# Reading the interface between a minibinder and desulfoferrodoxin

The target is desulfoferrodoxin, a non-heme iron protein that reduces superoxide, here from a bacterium of the Terrabacteria group.

Target sequence, which may be one domain of the protein: MKFYICNHCGNIIAYVKSSGVPVVCCGEKMQELVPNTTDAAVEKHVPVIQIDGAKVTVTVGSAEHPMIPEHYIQWIALATRQGNQRKELEAGQKPQAEFMLCEGDEVEAAYAYCNLHGLWKAEP

The site is made mostly of loops, with small contributions from helix and strand. Facing it is the β-sheet of a 90-residue minibinder.

Starting binder sequence: GEVRTVYYTYGDYIVLRVENEDVTIAFVFDLELDTLWVRIRDNGRLQIPPMKGANLEDVEEIRKILETEEPIEKLFEWLERKIPGFKRLN

On the target, one loop presents P66, I68, P69, E70 and H71. Nearby lie N115, L116 and H117, a stretch from T38 to K44, and a short segment from N7 to G10.

All structures and outcomes here are computed rather than measured, with each swap's effect inferred from a prediction of the interface. Every variant is made from the best design so far, the incumbent, and compared with it.

## The binder's sheet and its loops

What happens with Y13R, on the binder's second strand? The swap is computed to be strongly unfavorable. Y13 rests against the target's P66 and H71 and hydrogen bonds to its K44. The arginine variant has no reliable pose, but losing the ring and bringing a positive charge toward a lysine are both plausible costs.

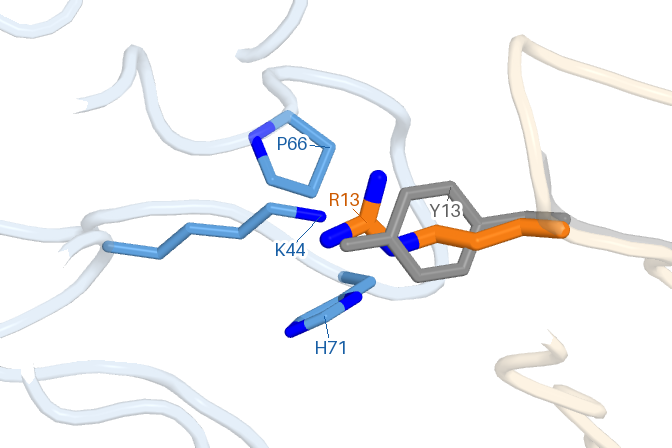
Y13R is laid onto the earlier design's pose, with the old side chain in gray, the new one in orange, and target residues K44, P66 and H71 in blue. These views use one predicted model apiece and draw its polar contacts as dashes; the description keeps to bonds found in a majority of the models.

How does W37V, on the fourth strand, fare? It underperforms in silico. The tryptophan touches the target's T38, L116 and H117 and hydrogen bonds to H117. The variant cannot be placed with confidence, so we can only infer that a side chain unable to hydrogen bond suits this spot less well.

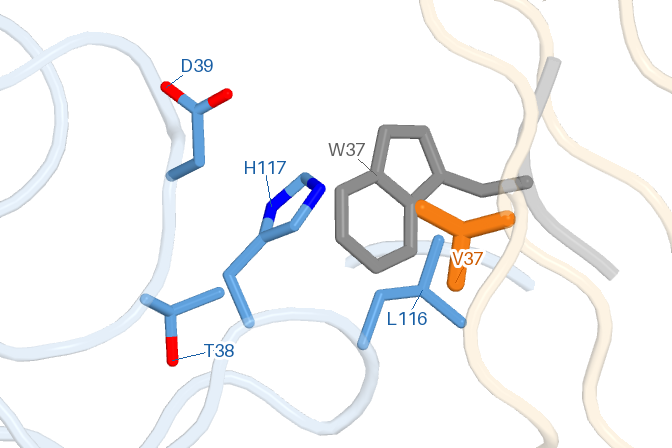
W37V is shown with target residues T38, D39, L116 and H117.

What about D12P, in the loop between the first two strands? This is computed to be unfavorable. D12 has no lasting contact with the target, and the variant's placement is uncertain, so contacts offer no explanation. Proline restricts the backbone and might distort the turn leading into the binder's Y13.

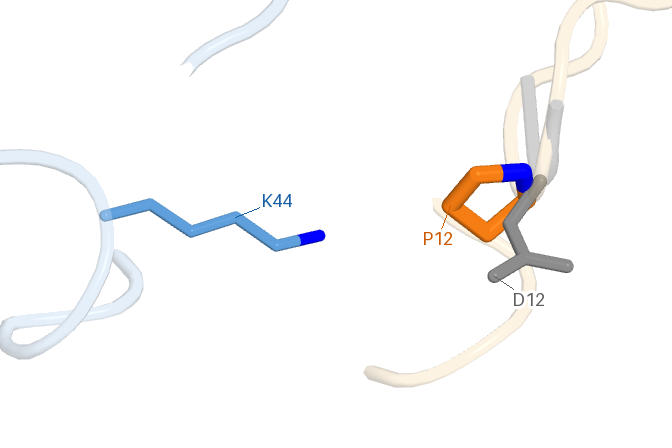
D12P is shown with target residue K44.

Where does L46K, on the fifth strand, leave the design? It underperforms the incumbent in silico. L46 shares a backbone hydrogen bond with the target's H8. Lysine could in principle do the same, yet no dependable pose emerges. Perhaps a charged, flexible side chain fits poorly where the two backbones meet.

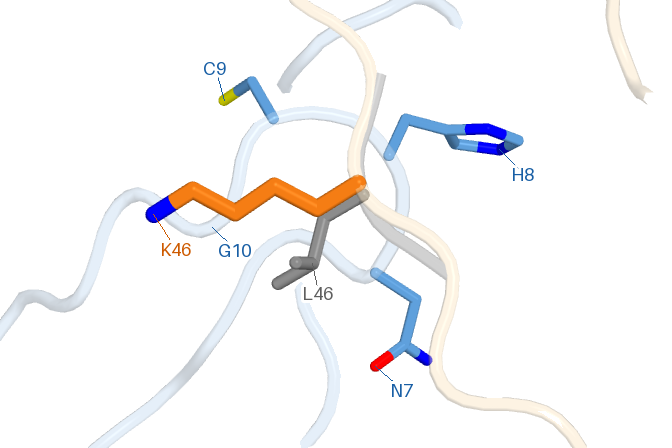
L46K is laid onto the earlier design's pose beside target residues N7, H8, C9 and G10.

What if Y13V on the second strand comes together with R39H on the fourth? The pair is computed to be highly unfavorable. It removes the ring that meets the target's P66 and H71, along with an arginine that lies against target L116 and hydrogen bonds to the N115 backbone. The new pose is unresolved, and we cannot divide the blame between the swaps.

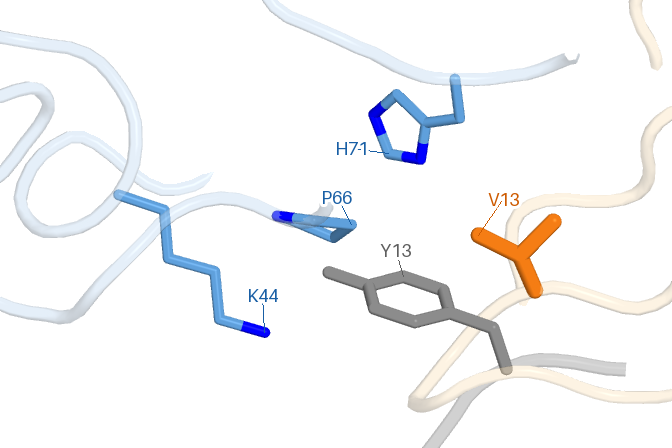
Y13V is shown with target residues K44, P66 and H71.

How does the second strand take R17Q? The variant underperforms in silico. R17 lies against the target's E70 and forms a salt bridge with it. Glutamine is polar but shorter and neutral, so the lost charge pairing is a likely cause, although there is no trustworthy pose to inspect. The starting design remains the incumbent.

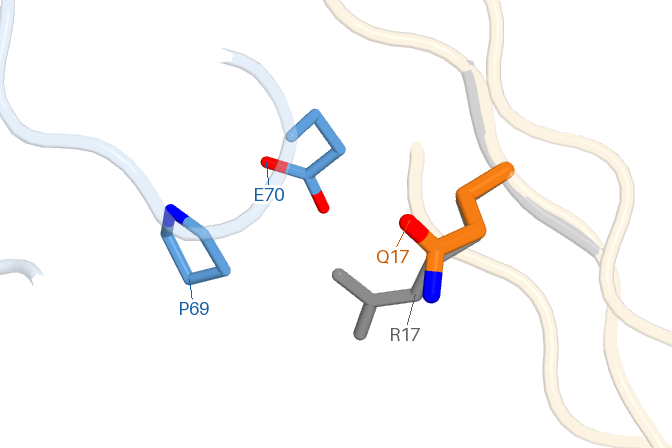
R17Q is laid onto the earlier design's pose beside target residues P69 and E70.

What follows from combining N43G, in a loop, with P50Q, on the sixth strand? This variant outperforms the start by a wide margin in silico, and both swaps are carried forward. Neither position holds a steady contact with the target, before or after. Elsewhere, binder Y8 settles against the target's I68 and E70, binder I48 meets L116, and binder Y13 gives up its hydrogen bond to K44.

Glycine allows unusual turn geometry, and removing proline frees a strand's backbone. Either might help the sheet seat itself, but this variant cannot tell us which matters.

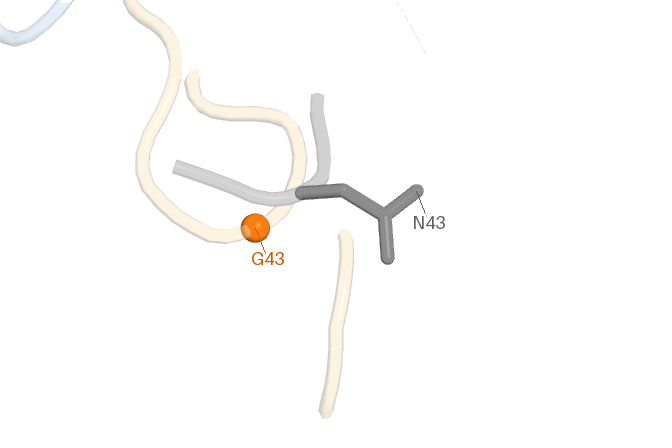
N43G is shown with no target residue close enough to be drawn.

## Across from the target's H71 and H117

What does Y13R do in this new background? It is again computed to be strongly unfavorable, and this time there is a pose to read. The arginine hydrogen bonds to the target's H71, but it sits near the like charge of K44 and lacks the tyrosine's packing against P66 and H71. Binder Y8 also loses touch with target I68, and binder W37 with T38. The new hydrogen bond apparently cannot pay for repulsion and looser packing.

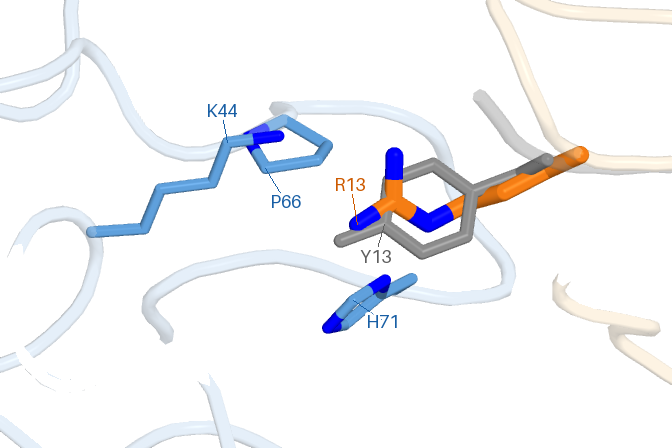
Y13R is shown with target residues K44, P66 and H71.

And what of W37T, on the fourth strand? The swap is computed to be strongly favorable and joins the incumbent. Threonine gives up the contact with target T38 but still touches L116 and H117 and keeps the hydrogen bond to H117. Meanwhile, binder L33 reaches the target's A40 and A41, and binder Q50 hydrogen bonds to the backbone of D39.

Removing the bulky ring may let that target loop come closer. Valine is about the same size as threonine and underperforms, which points to the hydroxyl as important, though the two swaps are made in different backgrounds.

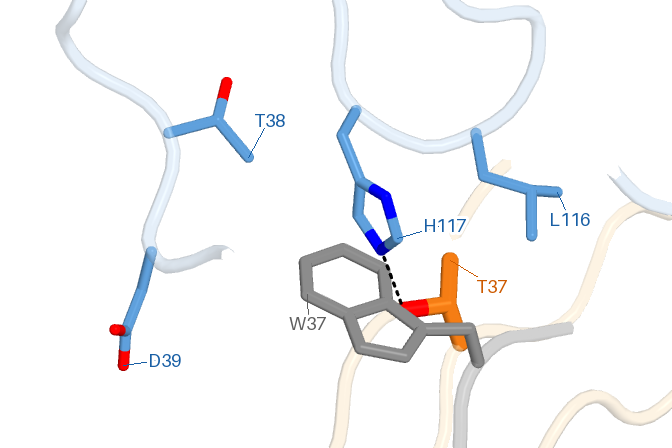
W37T is shown with target residues T38, D39, L116 and H117.

## Around the target's E70

What is the effect of A26S, on the third strand? It is computed to be roughly neutral, so the incumbent keeps its alanine. Both side chains rest against the target's E70. The serine hydroxyl gains no hydrogen bond to the target, which may be why so little changes.

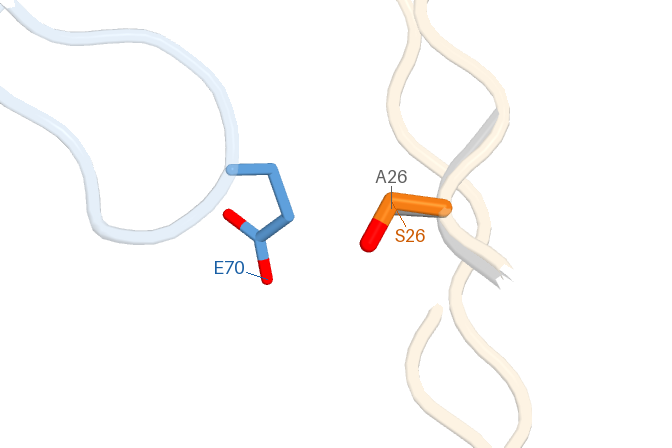
A26S is shown with target residue E70.

How does R17Y, on the neighboring strand, compare? It underperforms heavily in silico. Tyrosine still lies against the target's E70, but the salt bridge is gone. Binder Y8 also stops packing against E70, and binder R39 loses its hydrogen bond to the target's N115 backbone. Merely touching the glutamate seems a poor substitute for pairing with its charge.

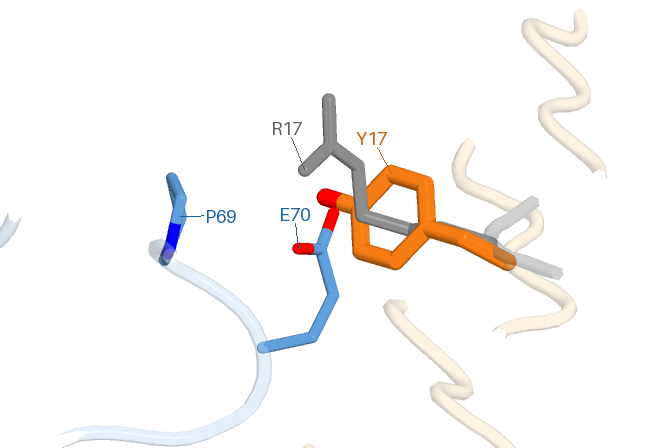
R17Y is shown with target residues P69 and E70.

What happens when the third strand takes both A26G and V28L? The combination is computed to be very unfavorable. Glycine loses alanine's contact with target E70, while leucine touches H71 and L116 just as valine does. The hydrogen bond from binder R39 to target N115 disappears. Glycine could loosen the strand, or leucine could crowd the interface, and we cannot separate the two.

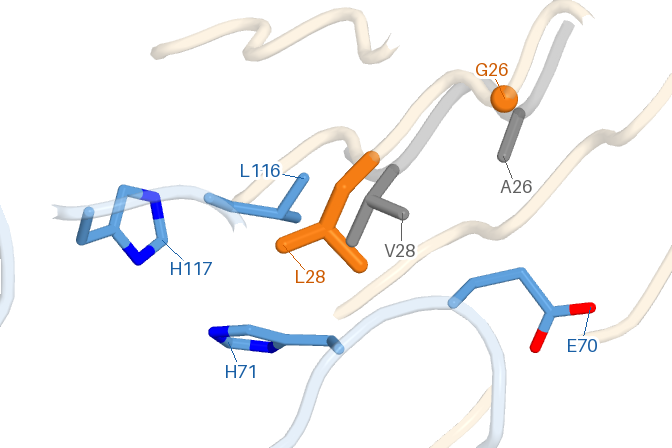
V28L and A26G are shown with target residues E70, H71, L116 and H117.

Where do R17H and the fifth-strand swap R45Q land together? They come out about level with the incumbent in silico, and neither is kept. Histidine lies against the target's E70 and replaces the salt bridge with a hydrogen bond. Binder R45 hydrogen bonds to target H8, whereas glutamine only grazes it. Histidine may therefore be an adequate partner for E70, although the two swaps could be offsetting each other.

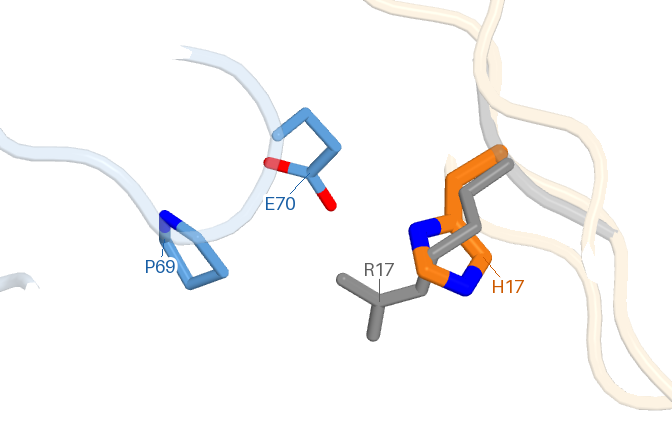
R17H is shown with target residues P69 and E70.

## Around the target's N115 and L116

What does R39K do on the fourth strand? It underperforms by a large margin in silico, even though the charge is unchanged. Arginine touches the target's N115 and L116 and hydrogen bonds to the N115 backbone, while lysine retains only the L116 contact. Binder L46 also slips away from target G10. The reach and geometry of arginine's flat guanidinium group probably matter more here than charge alone.

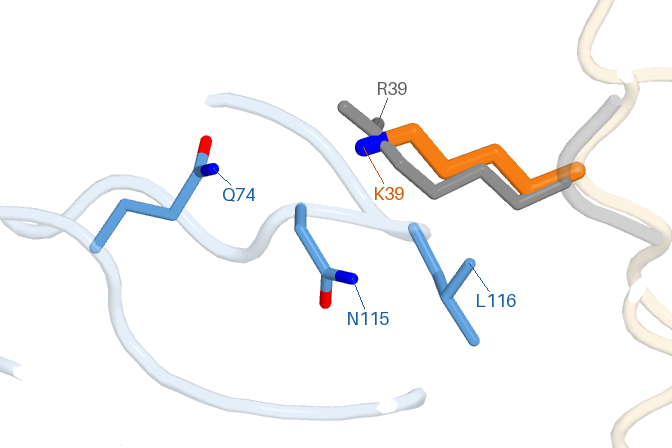
R39K is shown with target residues Q74, N115 and L116.

How about V28Y, on the third strand? This swap is computed to be strongly unfavorable. Valine nestles against the target's H71 and L116, and with tyrosine the complex has no convincing arrangement. A reasonable inference is that space is tight, which would also fit the result for the variant containing V28L.

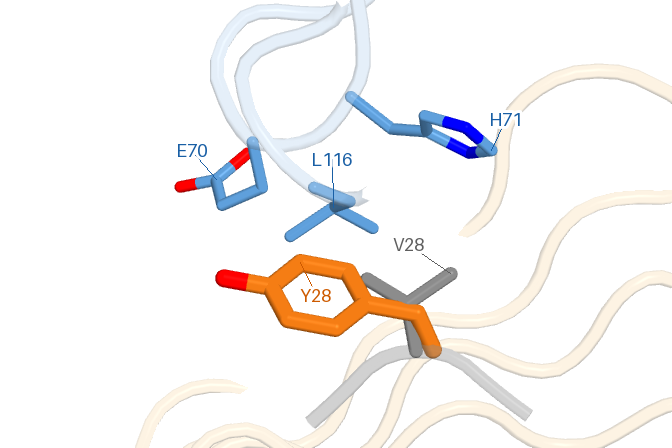
V28Y is shown with target residues E70, H71 and L116.

What comes of T37R, back on the fourth strand? In silico, it greatly underperforms the incumbent. Arginine touches target L116 and hydrogen bonds to its backbone, but threonine's packing and hydrogen bond with H117 vanish. So do the bonds from binder R39 and Q50 to the target's N115 and D39. Tryptophan and threonine both bond to H117, and each outperforms a replacement that does not or cannot, suggesting that this particular partner matters.

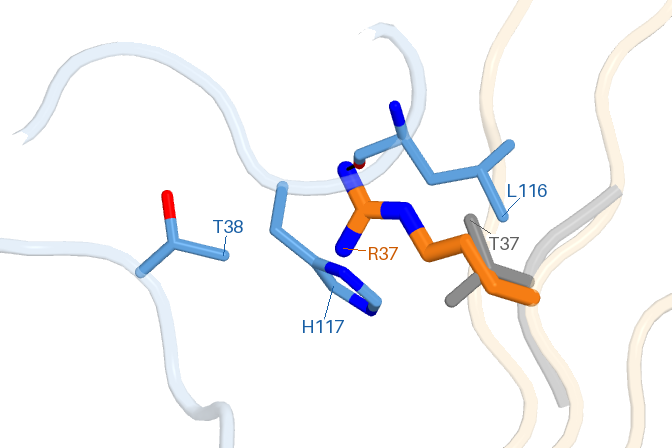
T37R is shown with target residues T38, L116 and H117.

## The binder's charged positions, in and beyond the interface

How does R17F fare on the second strand? It is computed to be highly unfavorable. Phenylalanine hardly meets the target's E70 and cannot replace the salt bridge, and a new bridge between binder D12 and target K44 does not make up the difference. Since glutamine and tyrosine also underperform here, the mere ability to donate a hydrogen bond seems insufficient. Arginine and histidine both make a polar bond to E70 in the models, and both can carry positive charge.

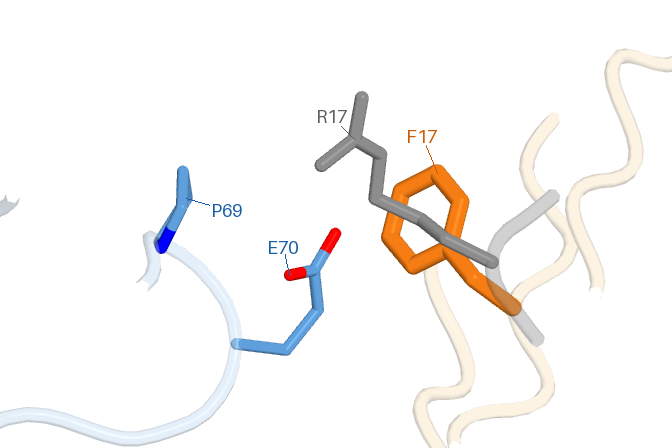
R17F is shown with target residues P69 and E70.

What about E80K, in the binder's second helix? It outperforms the incumbent in silico and is kept. Neither glutamate nor lysine has a persistent contact with the target, but a salt bridge appears between binder D12 and target K44. The charge reversal may act through overall electrostatics or the binder's own fold; the contacts do not show how.

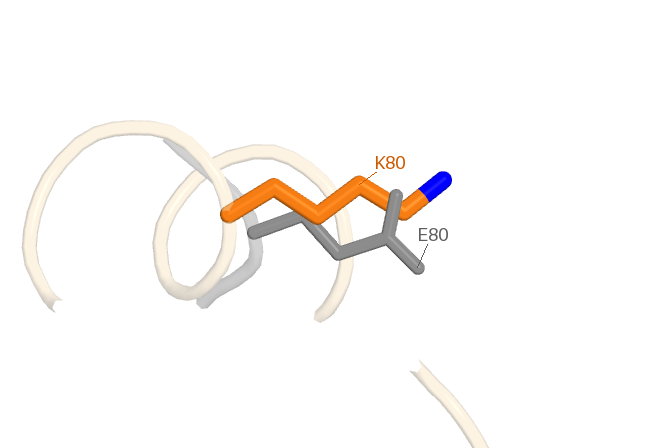
E80K is shown with no target residue close enough to be drawn.

## The interface as a whole

The best design carries W37T, N43G, P50Q and E80K. It far outperforms the start in silico, and its interface is predicted with confidence.

Final binder sequence: GEVRTVYYTYGDYIVLRVENEDVTIAFVFDLELDTLTVRIRDGGRLQIPQMKGANLEDVEEIRKILETEEPIEKLFEWLKRKIPGFKRLN

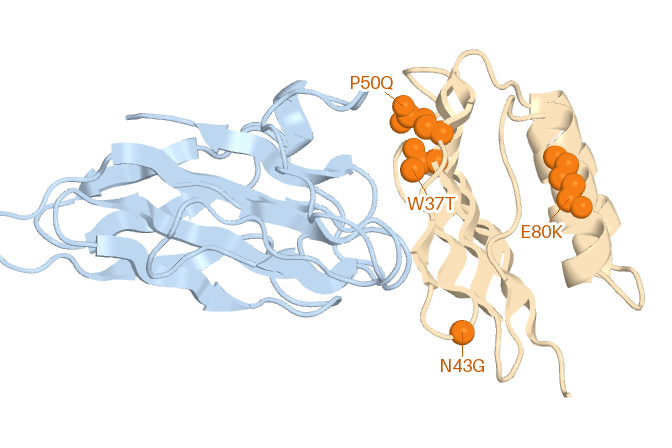
The whole final complex is shown with the target in pale blue, the binder in pale orange, and the side chains that differ from the start as orange spheres.

So what does this target want from a binder? Around its E70, the predictions favor arginine at binder position 17, with histidine a possible substitute, and a small alanine or serine at 26. Over its P66 and H71, they favor keeping tyrosine at 13. Binder Y8, Y10 and V15 complete the modelled cover of this loop, though no variant tests them.

Around the target's N115, L116 and H117, the predictions favor a compact valine at binder position 28, an arginine at 39 that reaches the N115 backbone, and a small hydrogen bonding threonine at 37 that engages H117. Beside the target's H8, they prefer leucine to lysine at 46. They also favor the binder's G43 and Q50 as a pair, and K80, for reasons that appear largely indirect.

The changes to avoid, by these predictions, are arginine at 13 near the target's K44, glutamine, tyrosine or phenylalanine at 17, a bulky ring at 28, valine or arginine at 37, lysine at 39, and proline in the loop at 12.